# Designing an antibody Fv against a RelE/ParE family toxin

The target is a RelE/ParE family toxin from a type II toxin-antitoxin system of Marivirga, and the sequence used may be one domain of the protein.

Target sequence: MEVVITEPAEKSLKNIYCRFEADIAIKFTNKILDRADTLQTFSNRGRLVDELQSLQQEHRYIIERNYKIIAKQKNAKVYVTDVFDMNNDPGKIKINHQS

The binder is an antibody Fv, starting from these chains: VH: QVQLVQSGAEVKKPGSSVKVSCKASGGTLKYVPISWVRQAPGQGLEWMGWIRLFFGLINYAQKFQGRVIITADESSNTAYMELNSLKSEDTAVYYCAKVLTPYIGGNPRYDILGFDIWGQGTMVTVSS VL: DIVLTQTPLSLPVSLGDQASISCRSSQSLLDDDGDNWLHWYLQKPGQSPKLLIYKASNRDSGVPDRFSGSGSGTDFTLKISRVEAEDLGVYFCSQSLSASSITFGAGTKLELK

The site is largely helical, with a strand near the target's N-terminus alongside. Numbering is sequential along each chain. Binder residues carry the prefix VH or VL, and unprefixed residues belong to the target. All structures and binding outcomes here are computed by a model, and none is measured in an assay.

At the start, CDR-H2 lies against E10, K14, Y17 and I26. CDR-H3 covers the stretch from T29 to D37 and reaches V3 and I5, while the light chain meets D23 and K31. Each design mutates the running best, which is initially this Fv.

## CDR-H2 and the neighboring loops

The first design modifies the binder through VH F54L+F55S+G105K+Y110W, and its predicted affinity falls. Originally VH F54 rests against E10 and K14, VH F55 against K14 and Y17, and VH Y110 against T29 and L33, while VH G105 only grazes the target. The mutant cannot be placed reliably. Lost aromatic surface in CDR-H2 or added bulk in CDR-H3 could be responsible, but the mutations cannot be judged separately.

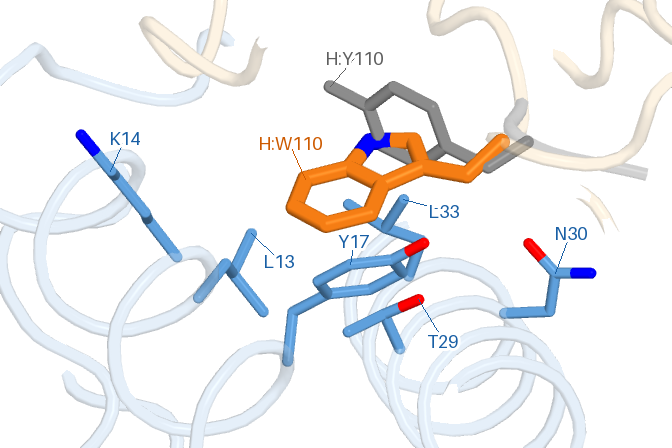
VH Y110W near target T29, N30 and L33, with the old side chain in gray, the new one in orange and target residues in blue. Dashes in these pictures mark polar contacts in a single prediction; the description keeps to bonds found in a majority of the models.

The VH R52L+F55L+D111N + VL S98K mutant is expected to bind far more avidly than the starting Fv, and it becomes the running best. Position 52 gives up its hydrogen bond to Y17, and the hydrogen bonds from VH D111 to N30 and VL S98 to D23 fade to light contact. In exchange, VH L55 sits against L13 and T29, where the phenylalanine met K14 and Y17. VH W50 reaches A22, VH L57 reaches A25, and VH K30 forms a salt bridge with E10. A closer nonpolar fit plausibly outweighs the lost hydrogen bonds, though the credit belongs to the whole set.

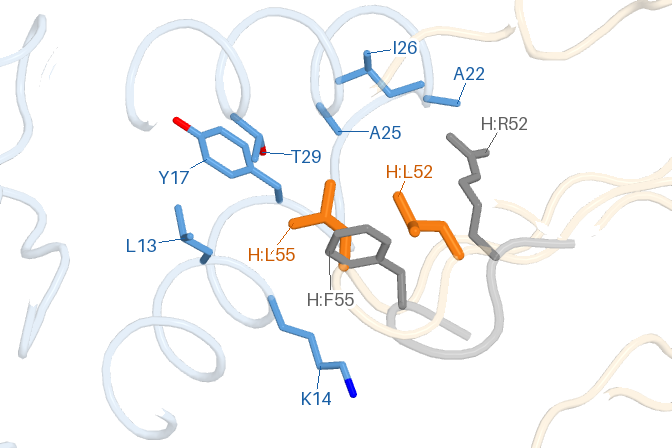
VH F55L and R52L with target L13, K14, Y17, A25, I26 and T29.

Relative to this new running best, VH G56P reduces predicted binding. The glycine brushes K14 and C18, whereas the proline makes no lasting contact. VH F54 and VH L55 pick up K14, but the newly gained contacts of VH K30, W50 and L57 are lost. Proline restricts the backbone and may reshape the loop.

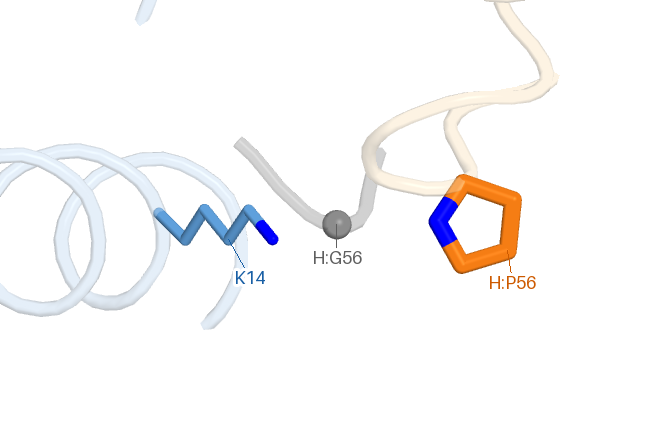
VH G56P beside target K14.

## The tip of CDR-H3

On the next prediction, VH P108M would make binding much weaker. The proline only skims L33, yet the methionine variant has no dependable pose. The contacts do not explain this, although the rigid ring may hold the neighboring VH R109 and Y110 in place.

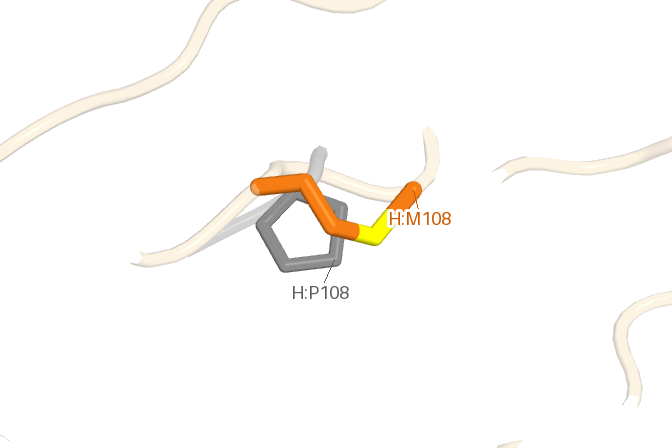
VH P108M, with no target residue close enough to be drawn.

With VH I104M+R109K, predicted affinity also falls steeply. VH I104 is marginal to the interface, but VH R109 lies along N30 and L33 and forms salt bridges with D34 and D37. No reliable complex emerges for the mutant. Lysine keeps the charge but lacks the broad guanidinium group suited to bridging carboxylates, a likely cause that is not separated from the change at 104.

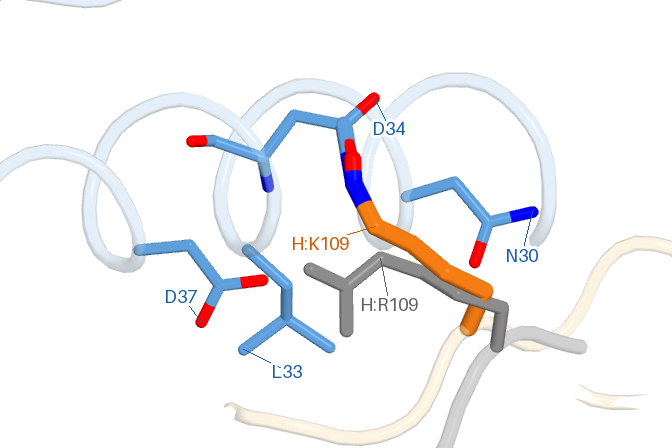
VH R109K with target N30, L33, D34 and D37.

## The light chain edge and the heavy chain loops

The VH G56A + VL A99R mutant is predicted to bind less avidly than the running best. VH A56 now presses against K14. VL R99 keeps the alanine's backbone hydrogen bond to D23 and adds a salt bridge there, along with contact to I26. The added contacts do not account for the decline, which may reflect a preference for glycine at VH 56.

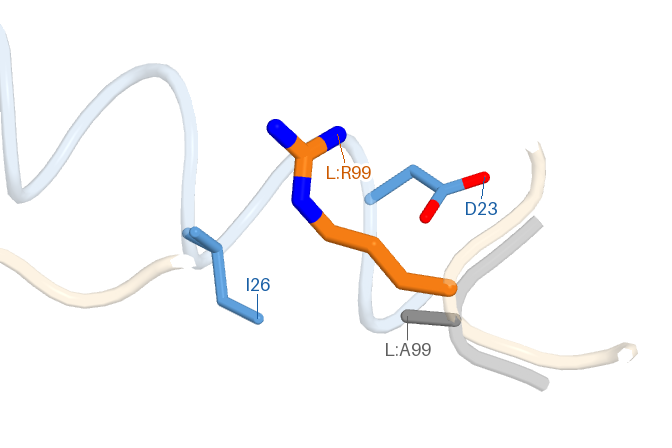
VL A99R with target D23 and I26.

The VH Y31R+I104T+Y110W + VL A99K variant likewise lowers computed binding. VH R31 replaces the tyrosine's hydrogen bond and packing at E10 with a salt bridge. VH W110 meets L33 instead of I26 and T29, VL K99 adds contact with D23 and I26, and position 104 stays peripheral. CDR-H3 gains contacts with I5, D37 and Q40, but VH W50 and L57 leave A22 and A25, perhaps a poor exchange.

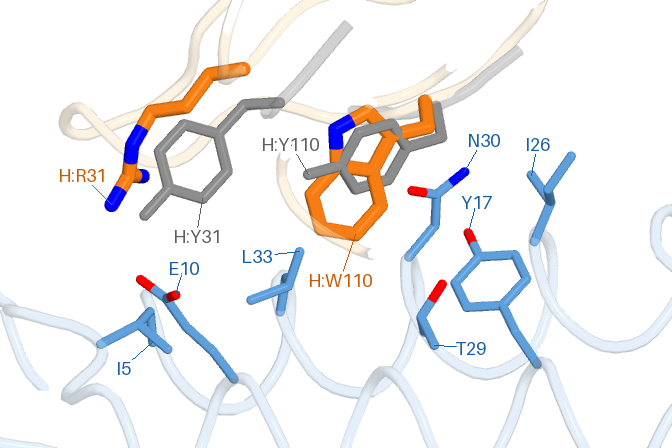
VH Y110W and Y31R with target E10, I26, T29, N30 and L33.

VH L55F, which restores the original residue, would make binding weaker on this prediction. The ring still touches L13 but exchanges T29 for K14 and Y17, and the contacts with A22 and A25 disappear again. This single mutation shows that the model prefers leucine here, probably because it can settle between L13 and T29.

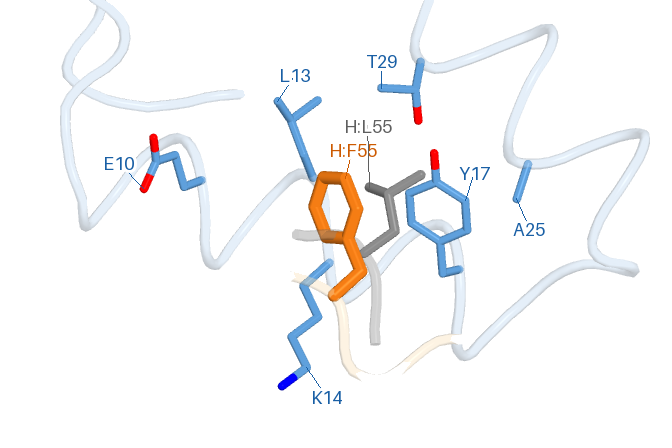
VH L55F with target L13, K14, Y17 and T29.

When the binder is modified through VH Y110T, its modelled affinity drops sharply. The tyrosine lies across I26 and T29 and hydrogen-bonds to N30 through its backbone. Threonine could offer the same backbone bond, yet the variant finds no convincing pose, suggesting that the ring's broad surface matters.

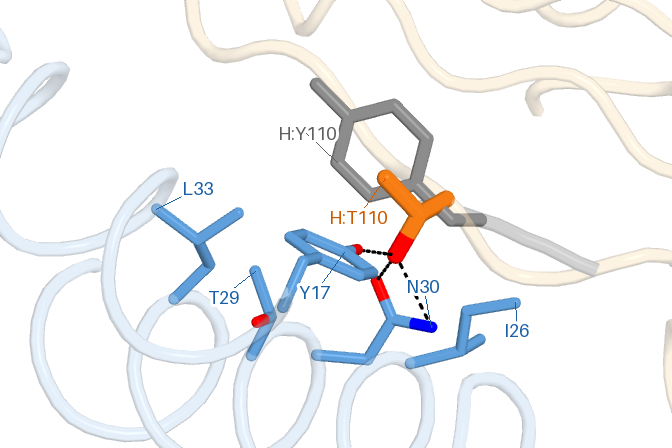
VH Y110T with target I26, T29, N30 and L33.

The VH P33F mutant is expected to bind more avidly, and it is carried forward. The proline in CDR-H1 makes no stable contact, whereas phenylalanine reaches I26. VH Y110 also regains L33, and the backbone of VH G105 hydrogen-bonds to Q40. The ring appears to fill unused space beside a hydrophobic target side chain.

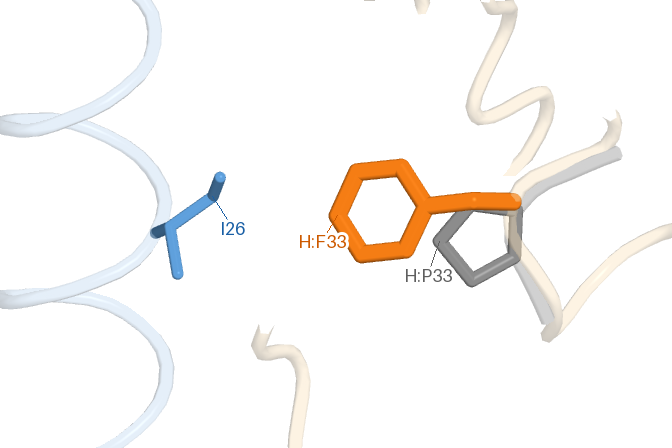
VH P33F beside target I26.

Against this running best, VL K98R reduces predicted binding. Lysine and arginine alike only graze D23, so the larger group gains nothing. Elsewhere VH F54 loses L13, and VH R109 loses a hydrogen bond to the L33 backbone. The local contacts do not explain these distant changes.

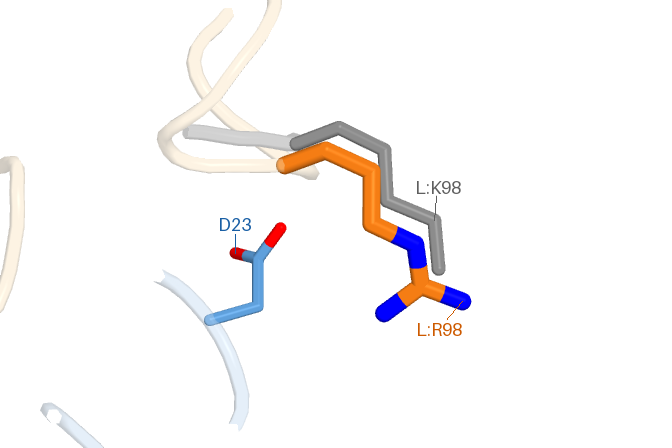
VL K98R near target D23.

## The acidic patches

On this prediction, VH L53I+I104S+R109H + VL L97H would make binding far weaker, and the model cannot settle on a complex. VH L53, VH I104 and VL L97 have only glancing contacts, so suspicion falls on the loss of VH R109. Histidine is shorter and mostly neutral, a poor partner for D34 and D37, although its effect is not isolated.

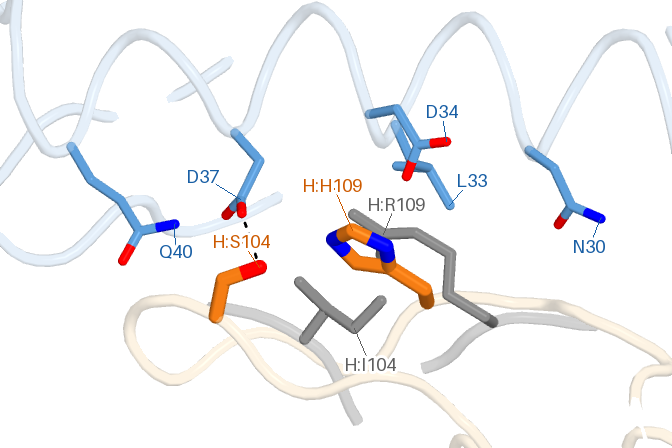
VH R109H and I104S with target N30, L33, D34, D37 and Q40.

With VH K30R+Y110F, predicted affinity rises, and this design becomes the running best. Where the lysine pairs with E10 alone, VH R30 bridges E7 and E10, which lie about a helical turn apart. VH F110 preserves the contacts with T29 and L33 and the backbone bond to N30, so the hydroxyl seems dispensable. The extended salt bridging is the visible gain, but either mutation could contribute.

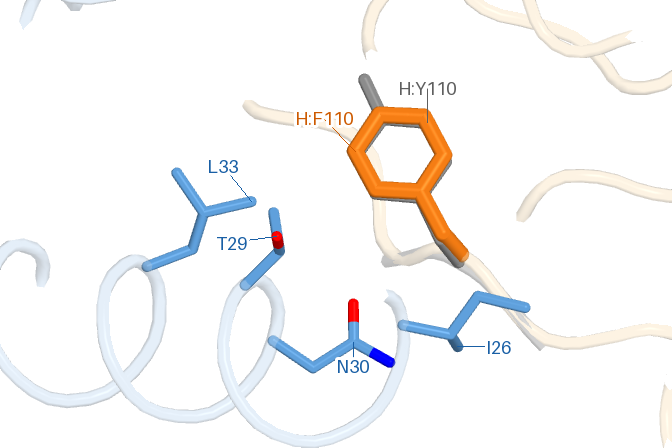
VH Y110F with target I26, T29, N30 and L33.

The VH R30P+G56R+G105P+N111A mutant is expected to bind far less avidly than the running best. None of the new residues holds a steady contact. The salt bridges to E7 and E10 vanish, as does the backbone bond from VH G105 to Q40. VH N107 also releases V3 and VH F110 leaves L33, so the loss extends beyond the mutated positions.

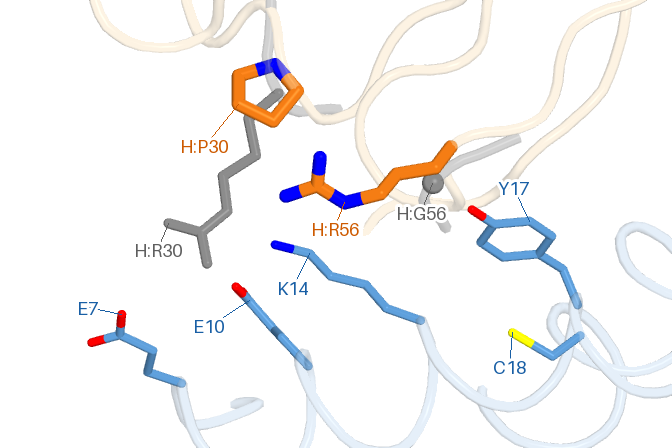
VH G56R and R30P with target E7, E10, K14, Y17 and C18.

## The surface around target L13

VH L55E greatly reduces computed binding. In the running best, the leucine nestles among L13, A25 and T29. Glutamate abandons them for Y17, and VH L57 loses C18. Placing a carboxylate in this largely nonpolar patch would presumably cost too much desolvation.

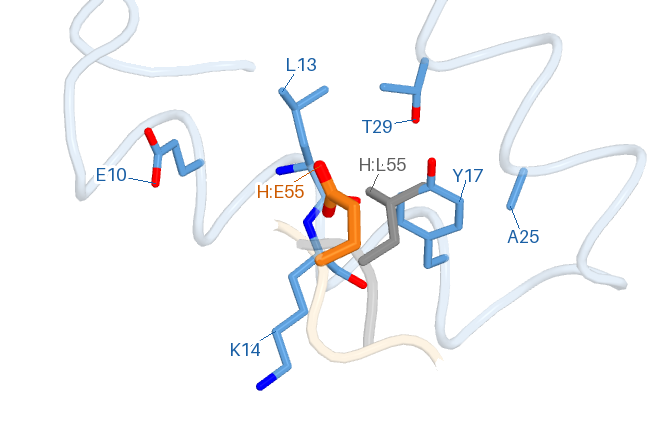
VH L55E with target L13, Y17, A25 and T29.

On this prediction, VH L55W would also make binding much weaker. The indole spreads over E10, L13, K14 and Y17 but misses A25 and T29. VH L52 and L57 gain Y17, while VH F54 loses E10 and L13 and VH R30 loses E7. The residue is hydrophobic but seems too large for the leucine's place.

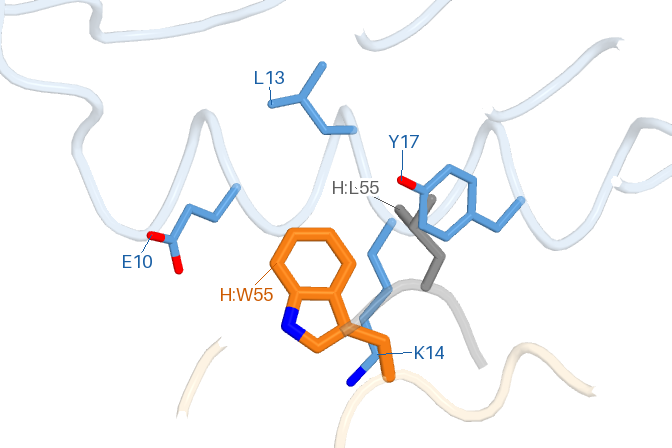
VH L55W with target E10, L13, K14 and Y17, the old binder laid onto the new pose.

The mutations VH L55I+G56F+G105R+F110I bring a large fall in predicted affinity. VH I55 keeps L13 but trades A25 and T29 for K14, which VH F56 also touches. VH R105 loses the hydrogen bond to Q40, and VH I110 shifts from L33 toward I26. CDR-H1 loses its salt bridge to E7 and the contacts of VH Y31 with E10. Isoleucine's different branching may matter at 55, but blame cannot be assigned to any one mutation.

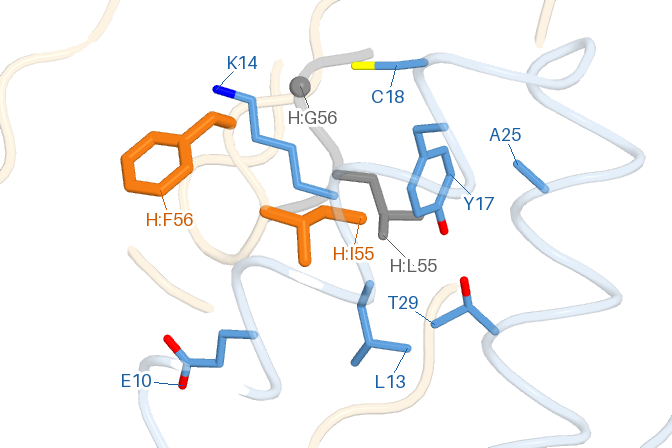
VH L55I and G56F with target L13, K14, Y17, A25 and T29.

## What the target asks of a binder

The best design overall carries VH K30R+P33F+R52L+F55L+Y110F+D111N + VL S98K. It is predicted to bind far better than the starting Fv, and its interface is modelled with confidence.

Final sequences: VH: QVQLVQSGAEVKKPGSSVKVSCKASGGTLRYVFISWVRQAPGQGLEWMGWILLFLGLINYAQKFQGRVIITADESSNTAYMELNSLKSEDTAVYYCAKVLTPYIGGNPRFNILGFDIWGQGTMVTVSS VL: DIVLTQTPLSLPVSLGDQASISCRSSQSLLDDDGDNWLHWYLQKPGQSPKLLIYKASNRDSGVPDRFSGSGSGTDFTLKISRVEAEDLGVYFCSQSLKASSITFGAGTKLELK

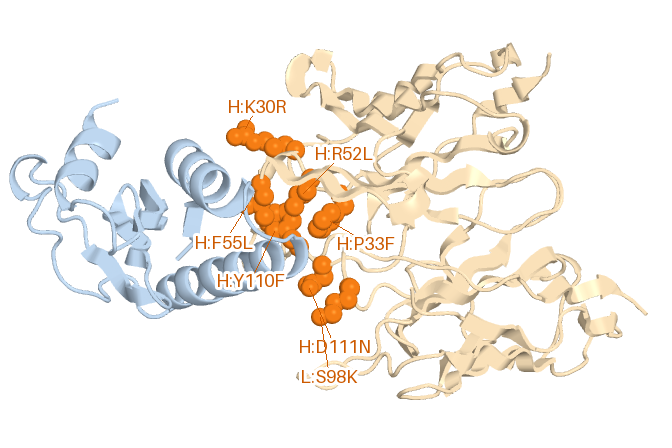
The whole final complex, with the target in pale blue, the binder in pale orange and side chains that differ from the start as orange spheres.

The predictions favor a nonpolar center flanked by salt bridges. The center needs leucine at VH 55 against L13, A25 and T29, phenylalanine at VH 33 against I26, and phenylalanine or tyrosine at VH 110 against T29 and L33. VH W50, F54 and L57 extend this surface.

On the flanks, the favored arrangement has arginine at VH 30 facing E7 and E10, supported by VH Y31, and arginine at VH 109 facing D34 and D37. Hydrogen bonds from VH G105, VH N107 and VL A99 secure the edges.

The predictions argue against an acidic or aromatic residue at VH 55, a small polar one at VH 110, and replacing VH G56, P108 or R109, although the evidence for R109 comes only from combined mutations. No design that adds a basic residue at VL 99 or enlarges the one at VL 98 improves predicted binding. Extra contacts are worth having only when the central fit is preserved.